Side-chain replacements in a minibinder against a PemK-like protein

The starting design is a helical minibinder of 85 residues that lays its first and fourth helices against a largely helical patch of a PemK-like protein from Eubacteriales.

Target sequence: MIGKIYWVIFKYYDNVKHSMSFKKRPVLIIGEADRKDYVVLPISRVTRKEHLDMRYDFEMQGKDYPALLLKATSYVRTHKQTVVNIGELAECIADFREEYPEAYISVMALVEEFQKELINKAF

Starting design: ESRREQLAVFFKLSAAFLKKNGVPLTPEEIERVLGAGSVRALAEEAFALVEERLAEAERRVAPKDRRGYDFLVRRLDDFQREFLQ

Backbone model:
Amino acid sequence: MIGKIYWVIFKYYDNVKHSMSFKKRPVLIIGEADRKDYVVLPISRVTRKEHLDMRYDFEMQGKDYPALLLKATSYVRTHKQTVVNIGELAECIADFREEYPEAYISVMALVEEFQKELINKAF
Amino acid sequence: ESRREQLAVFFKLSAAFLKKNGVPLTPEEIERVLGAGSVRALAEEAFALVEERLAEAERRVAPKDRRGYDFLVRRLDDFQREFLQ
Repeated sequence: MIGKIYWVIFKYYDNVKHSMSFKKRPVLIIGEADRKDYVVLPISRVTRKEHLDMRYDFEMQGKDYPALLLKATSYVRTHKQTVVNIGELAECIADFREEYPEAYISVMALVEEFQKELINKAF
Repeated sequence: ESRREQLAVFFKLSAAFLKKNGVPLTPEEIERVLGAGSVRALAEEAFALVEERLAEAERRVAPKDRRGYDFLVRRLDDFQREFLQ
């Protein structure tokens, strides 16, 4: 599981439409929080550049990551760690750690930096 | 993952990083480490080789790869304490 990119189905209430909606988002699995719960990093296109975090958004252009089948420049959002249950995981997209070990190291280095910053600010 | 698998993952990731930074491990070195007869032997071989090559790579690492380099150095130190202590 760890190091693989999966589709995750998110259910949310759309305040504009006043109804429940579903989104399918790719996530990189980086660890376990519990036996059936995984710590993941969301992967997103981040269409508004002002929403990018210059430090913690890891850029991926499709030409550099052909195995991921990216349609546009995408970002691993290393500062937006989330927990998902195994029941929310859909299809595996790729084995990111196996296919792109160098990029995986860079992503995990950013995760470590963010976690250190988080802890330091909590004192 | 088992302890042997964790070591193999660390070693392979380190080898990939080193290759990009001009300090590749040879296929023979990789096969020798991954084929070690015990978890302890694998750890000793992997850590010695990775430590030597990270030291060699230190001045070659581009600024953009410095974060990854520093992370691997810290990870190596953590693994040495975990697997050899």

From binder helix 1, Val9 rests against target Arg97, and Leu13 sits among target Arg97, Pro101, Tyr104 and Ile105. Binder Ala16, Phe17 and Lys20 meet target Pro101, Ile105 and Glu102, respectively. Ahead of this helix, binder Glu1 forms a salt bridge with target Arg97.

From binder helix 4, Arg67 lies across target Ala109 and Leu110 and pairs with Glu113. Binder Phe71 covers target Met108, Ala109 and Glu112, while binder Leu72 touches target Ile105. Binder Arg74 pairs with target Glu112, close to the like charge of target Lys116.

Every structure and outcome here is a computed view of the interface, and none is a laboratory measurement. Each trial alters the incumbent, the best design so far, and is ranked against it.

1. Lys64Pro is predicted to be harmless. Neither side chain at this helix 4 position keeps a contact with the target. Proline often disrupts a helix, but it may be tolerated here because it lies near the helix's beginning. The starting design remains the incumbent.

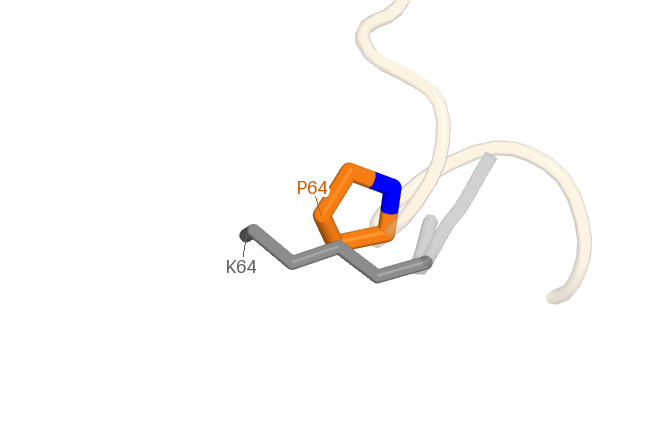
Lys64Pro, with the old side chain gray and the new one orange; target residues, blue in close-ups, are too distant to appear here. Here and below, any dashes link polar atoms that lie close in one sampled model; the text follows the consensus of the predictions, so the two can differ.

2. Val9Ala leaves the ranking about the same. Valine in helix 1 leans on target Arg97, whereas the shorter alanine hardly reaches it. That contact appears to contribute little, and the replacement is not kept.

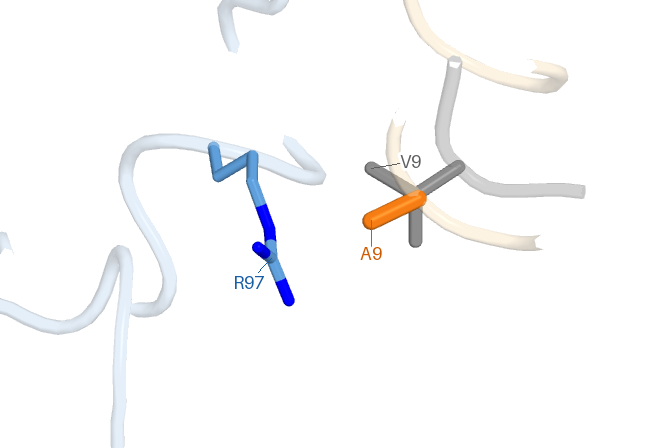
Val9Ala beside target Arg97.

3. Gly68Met ranks worse. Glycine in helix 4 only grazes target Ile105, and with methionine the binder cannot be placed reliably. A long nonpolar side chain may be hard to accommodate where the helix passes so close to the target. Glycine stays.

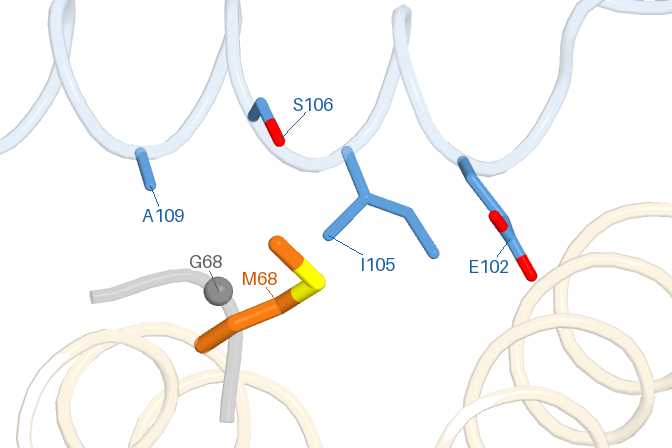
Gly68Met with target Glu102, Ile105, Ser106 and Ala109.

4. Phe71Lys is predicted to impair binding. The phenylalanine ring covers target Met108, Ala109 and Glu112, while the lysine variant has no dependable placement. Although lysine could in principle pair with the glutamate, a flexible, charged chain is probably a poor cover for the nonpolar surface beside it. The incumbent stands.

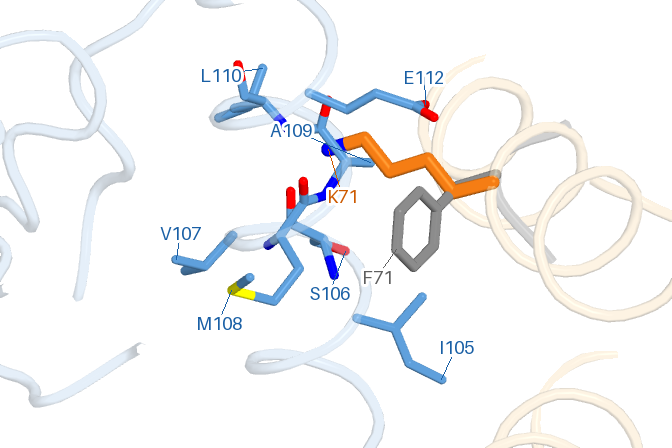
Phe71Lys laid onto the earlier design's pose, near target Ile105, Met108, Ala109 and Glu112.

5. Arg67Tyr is predicted to be harmful. Arginine in helix 4 lies along target Ala109 and Leu110 and forms a salt bridge with Glu113. With tyrosine, the arrangement of the complex becomes uncertain. Loss of the charge, the shape of the rigid ring, or both could be responsible, and arginine is retained.

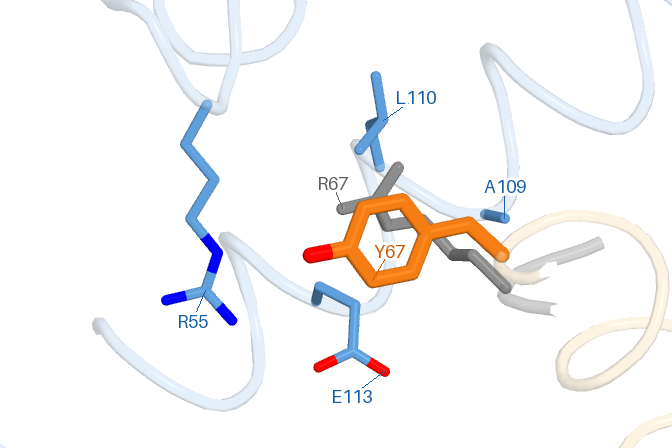
Arg67Tyr with target Arg55, Ala109, Leu110 and Glu113.

6. Leu18Val and Glu31Arg together make no appreciable difference to the ranking. These positions, in binder helices 1 and 2, have no lasting contact with the target before or after. That may be why even a charge reversal is tolerated. Neither replacement is carried forward.

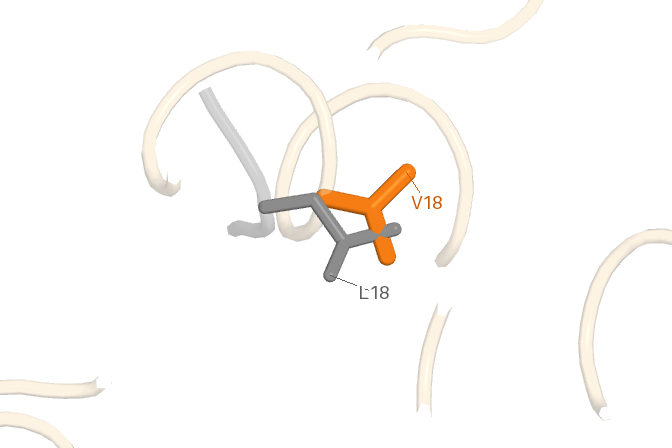
Leu18Val, with no target residue near enough to draw.

7. With Leu13Tyr and Lys20Asn, the design ranks worse. In the incumbent, Leu13 nestles among target Arg97, Pro101, Tyr104 and Ile105, and Lys20 reaches target Glu102. The variant has no trustworthy position on the target. Tyrosine may crowd the leucine's site, and asparagine may fall short of the glutamate, but the two helix 1 effects cannot be separated. Both replacements are dropped.

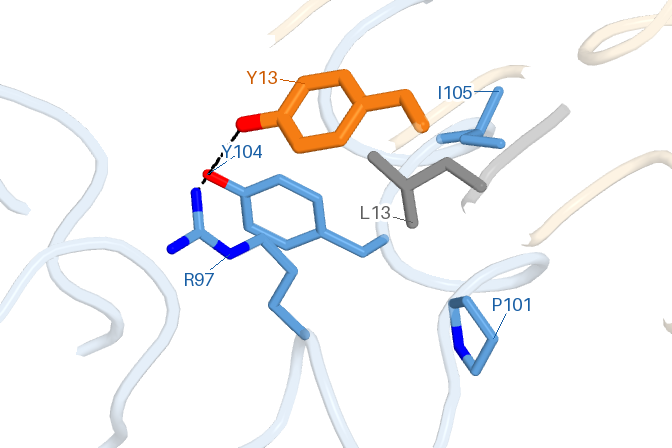
Leu13Tyr among target Arg97, Pro101, Tyr104 and Ile105.

8. Ala41Asp is predicted to be harmless. This helix 3 position holds no steady contact as either residue, so the added negative charge presumably has little bearing on the interface. The incumbent is unchanged.

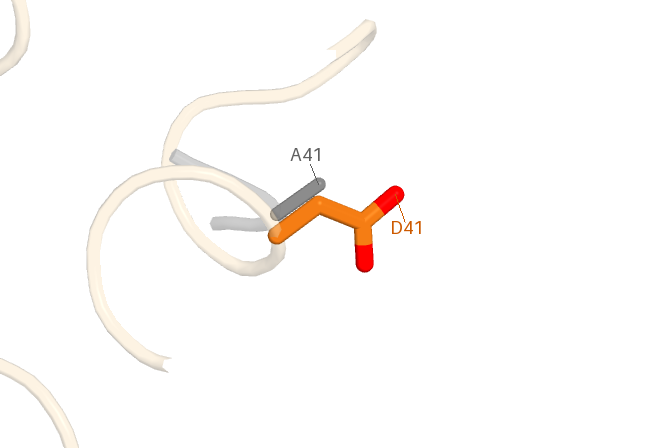
Ala41Asp, with no target residue within drawing distance.

9. Leu7Ala combined with Val9Ala is predicted to improve binding. In helix 1, position 7 stays clear of the target, and Ala9 gives up most of valine's contact with target Arg97. Elsewhere, binder Glu1 gains a contact with target Ile2. Since Val9Ala alone is neutral in trial 2, the gain seems to need Leu7Ala, by itself or in combination, though the contacts at the replaced positions do not explain it. The double variant becomes the incumbent.

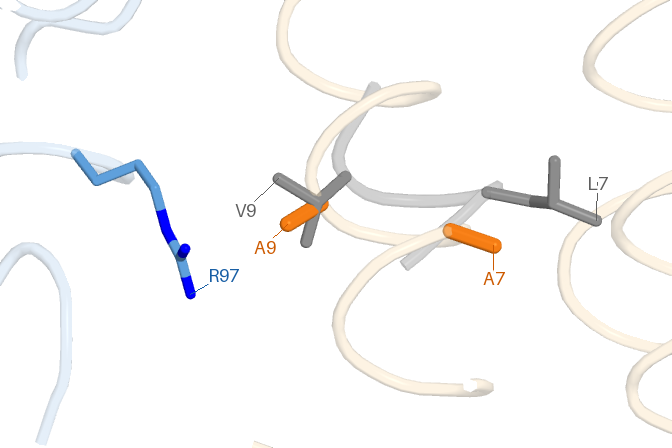
Leu7Ala and Val9Ala, shown with target Arg97.

10. Leu13Tyr paired with Phe71Met ranks far worse. The replacements alter both the helix 1 contact around target Pro101 and Tyr104 and the helix 4 contact around target Met108 and Ala109, and no reliable complex emerges. Tyrosine adds bulk and a hydroxyl, while methionine stays nonpolar but lacks a flat ring. Leu13Tyr also features in trial 7, which makes it suspect without isolating its effect. Neither is kept.

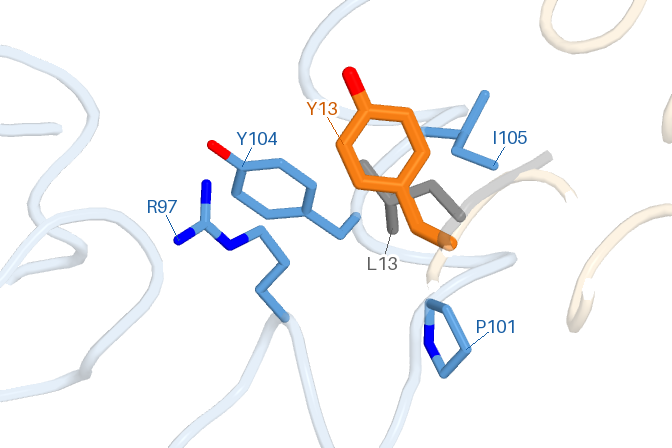
Leu13Tyr, with target Arg97, Pro101, Tyr104 and Ile105 around it.

11. Glu1Gln is predicted to be helpful. In the incumbent, this terminal glutamate touches target Ile2, makes a backbone hydrogen bond to target Glu32 and pairs with target Arg97. Glutamine keeps the Ile2 and Glu32 contacts but loses the salt bridge. The contacts alone do not explain the gain, although a neutral amide may sit more comfortably near the acidic Glu32. Gln1 joins Ala7 and Ala9 in the incumbent.

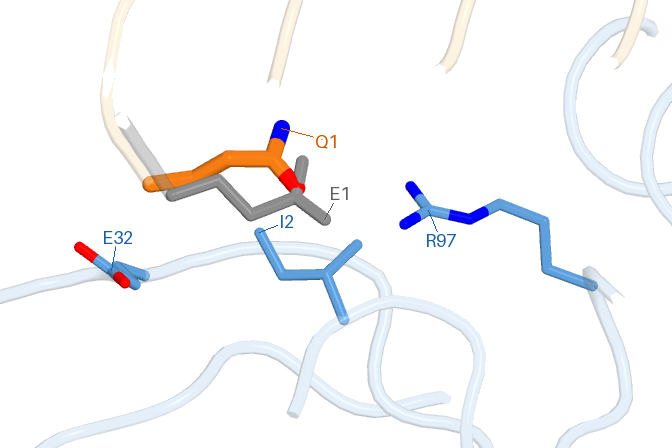
Glu1Gln with target Ile2, Glu32 and Arg97.

12. Gln1Lys is predicted to impair binding severely. Glutamine's contacts with target Ile2 and Glu32 give way to an uncertain placement of the binder. Repulsion from target Arg97 is a plausible cause. Together with trial 11, this suggests that a site flanked by both charges suits a neutral side chain best, and Gln1 stays.

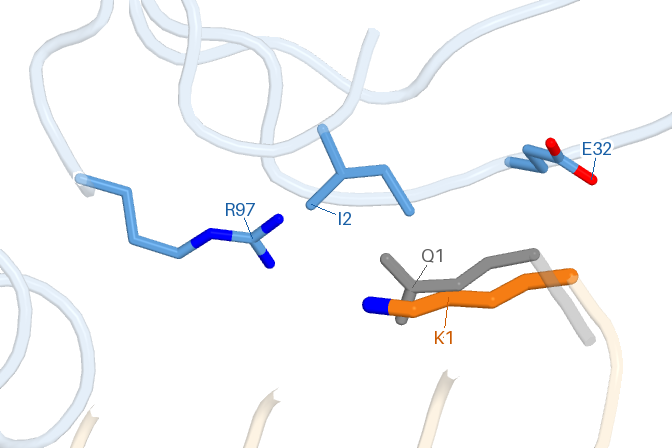
Gln1Lys near target Ile2, Glu32 and Arg97.

13. The combination of Asn21Thr and Phe71Trp ranks far worse. Asn21 in helix 1 has no regular partner on the target, whereas Phe71 lies against target Met108, Ala109 and Glu112. The variant cannot be positioned with confidence. Tryptophan may be too large for the phenylalanine's site, but an effect of threonine on helix 1 cannot be excluded. The incumbent holds.

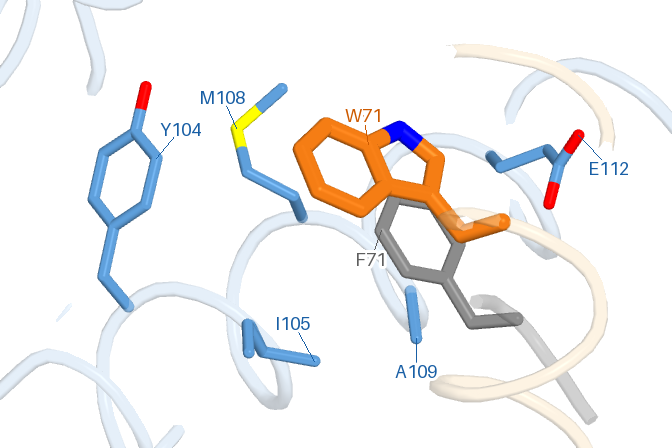
Phe71Trp with target Tyr104, Ile105, Met108, Ala109 and Glu112.

14. Gly68Asn ranks far better. Where glycine only brushes target Ile105, asparagine rests against Ile105 and Ser106 and forms a hydrogen bond to the serine. Its short amide appears to fill the space while giving the target a polar partner, which the longer methionine of trial 3 is poorly equipped to do. Elsewhere, binder Gln1 gains a hydrogen bond to target Arg97, and binder Phe17 loses contact with target Ile105. Asn68 is carried forward in the new incumbent.

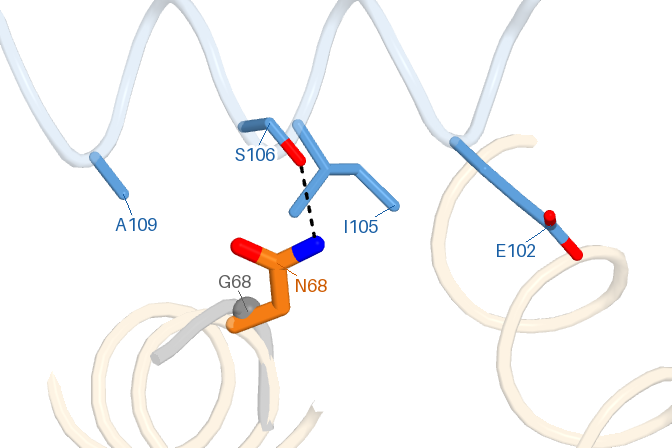
Gly68Asn with target Glu102, Ile105, Ser106 and Ala109.

15. Phe71Asn is predicted to be very harmful. Without the ring over target Met108, Ala109 and Glu112, the binder's position is again in doubt. A small polar amide probably leaves the nonpolar patch poorly covered, in keeping with the lysine result in trial 4. Phe71 remains.

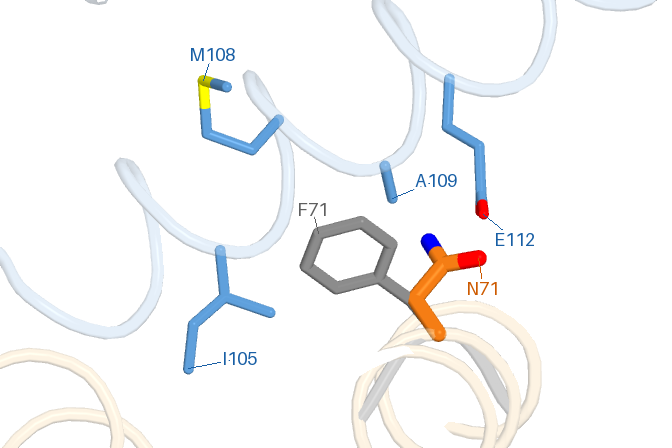
Phe71Asn laid onto the earlier design's pose, with target Ile105, Met108, Ala109 and Glu112.

16. Arg67Lys with Arg74His ranks worse. Lys67 preserves the salt bridge to target Glu113 but loses arginine's close fit along Ala109, Leu110 and Glu113. His74 makes a hydrogen bond to target Glu112 in place of a salt bridge. Either loss on helix 4 could account for the result, and both arginines are retained.

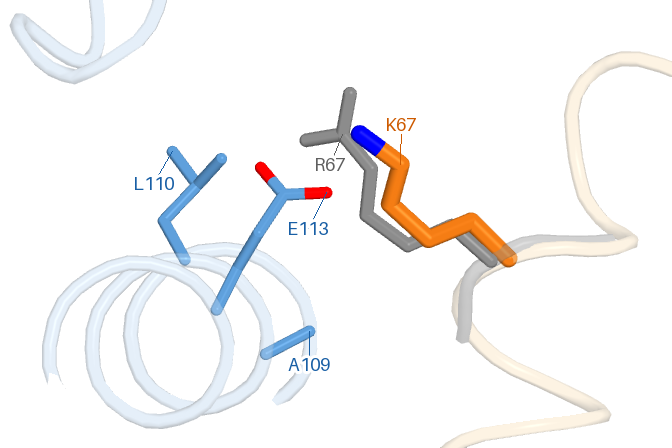
Arg67Lys beside target Ala109, Leu110 and Glu113.

17. Asn68Pro is predicted to impair binding greatly. Proline only skims target Ile105, Ser106 and Ala109, and the hydrogen bond to the serine disappears. Binder Lys20 also loses the salt bridge it makes with target Glu102 in the incumbent. Besides lacking a polar side chain, proline may distort helix 4 and shift the binder. Asn68 stays.

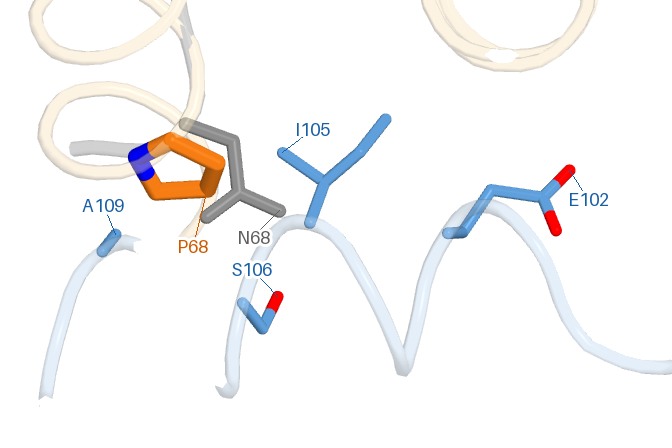
Asn68Pro near target Glu102, Ile105, Ser106 and Ala109.

18. Arg74Glu ranks far worse. Arginine pairs with target Glu112 while lying near the positive Lys116. Glutamate reverses this arrangement, pairing with Lys116 and bringing a negative charge close to Glu112. The salt bridges are evidently not interchangeable, and complementing Glu112 seems to matter more. The replacement is dropped.

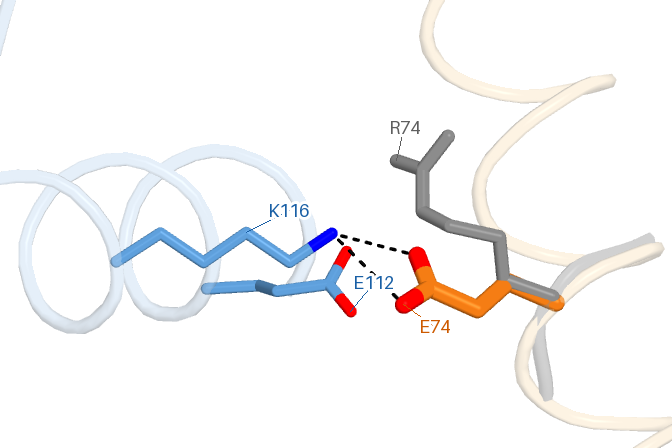
Arg74Glu with target Glu112 and Lys116.

19. Lys20Asn together with Asn68Leu is predicted to be very harmful. In the incumbent, Lys20 pairs with target Glu102 and Asn68 hydrogen-bonds to target Ser106, while the variant yields no dependable arrangement. Asparagine at 20 lacks lysine's charge and reach, and leucine at 68 has no polar group for the serine. Either or both may be responsible, and neither is adopted.

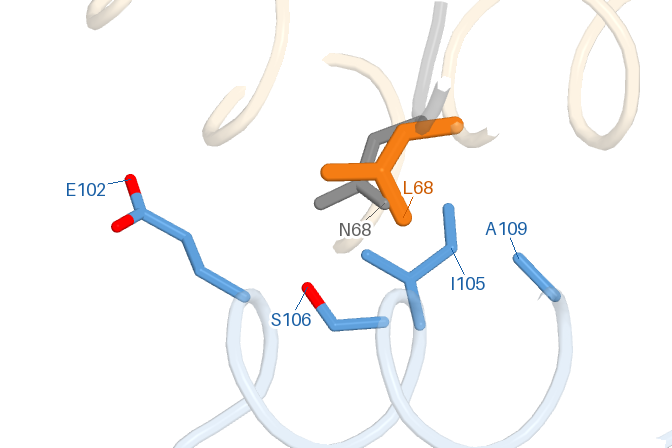
Asn68Leu with target Glu102, Ile105, Ser106 and Ala109.

The best design overall is the incumbent from trial 14, which carries Glu1Gln, Leu7Ala, Val9Ala and Gly68Asn. It ranks far better than the starting design, and its interface is predicted with confidence.

Final design: QSRREQAAAFFKLSAAFLKKNGVPLTPEEIERVLGAGSVRALAEEAFALVEERLAEAERRVAPKDRRNYDFLVRRLDDFQREFLQ

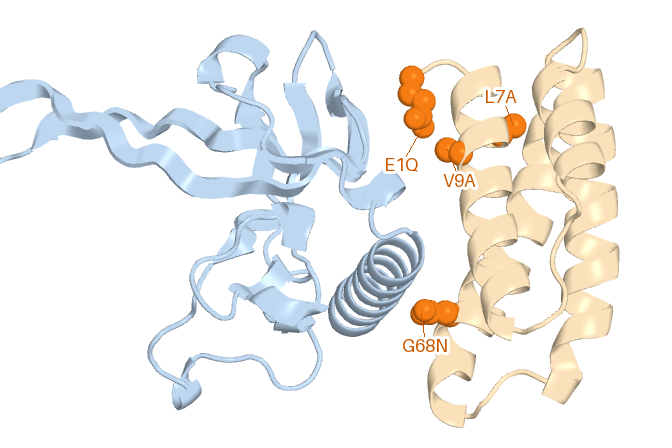
The whole final complex, with the target pale blue, the binder pale orange and the side chains that differ from the start as orange spheres.

The predictions favor a binder that covers the target's nonpolar surface from Pro101 to Ala109 with closely fitted side chains. Binder Leu13 and Phe71 form this core, with Ala16 and Leu72 alongside. Lysine and asparagine at 71 each rank worse than phenylalanine. Methionine or tryptophan there, and tyrosine at 13, also warrant caution, although they appear only in paired replacements.

Beside that core, the predictions favor neutral amides. Asparagine at binder position 68, within hydrogen-bonding reach of target Ser106, gives the largest gain, while variants with methionine, proline or leucine there all lose ground, the last in a paired replacement. At position 1, near target Ile2, Glu32 and Arg97, glutamine ranks above glutamate and far above lysine. Alanines at 7 and 9 are favored as a pair, for reasons that remain unclear.

Along the target's acidic edge, the favored side chains are long and positive: binder Lys20 for target Glu102, Arg67 for Glu113, and Arg74 for Glu112, which also pairs with binder Arg75 in the final complex. The predictions argue against tyrosine at 67, and strongly against a negative charge at 74, even with target Lys116 available as a partner.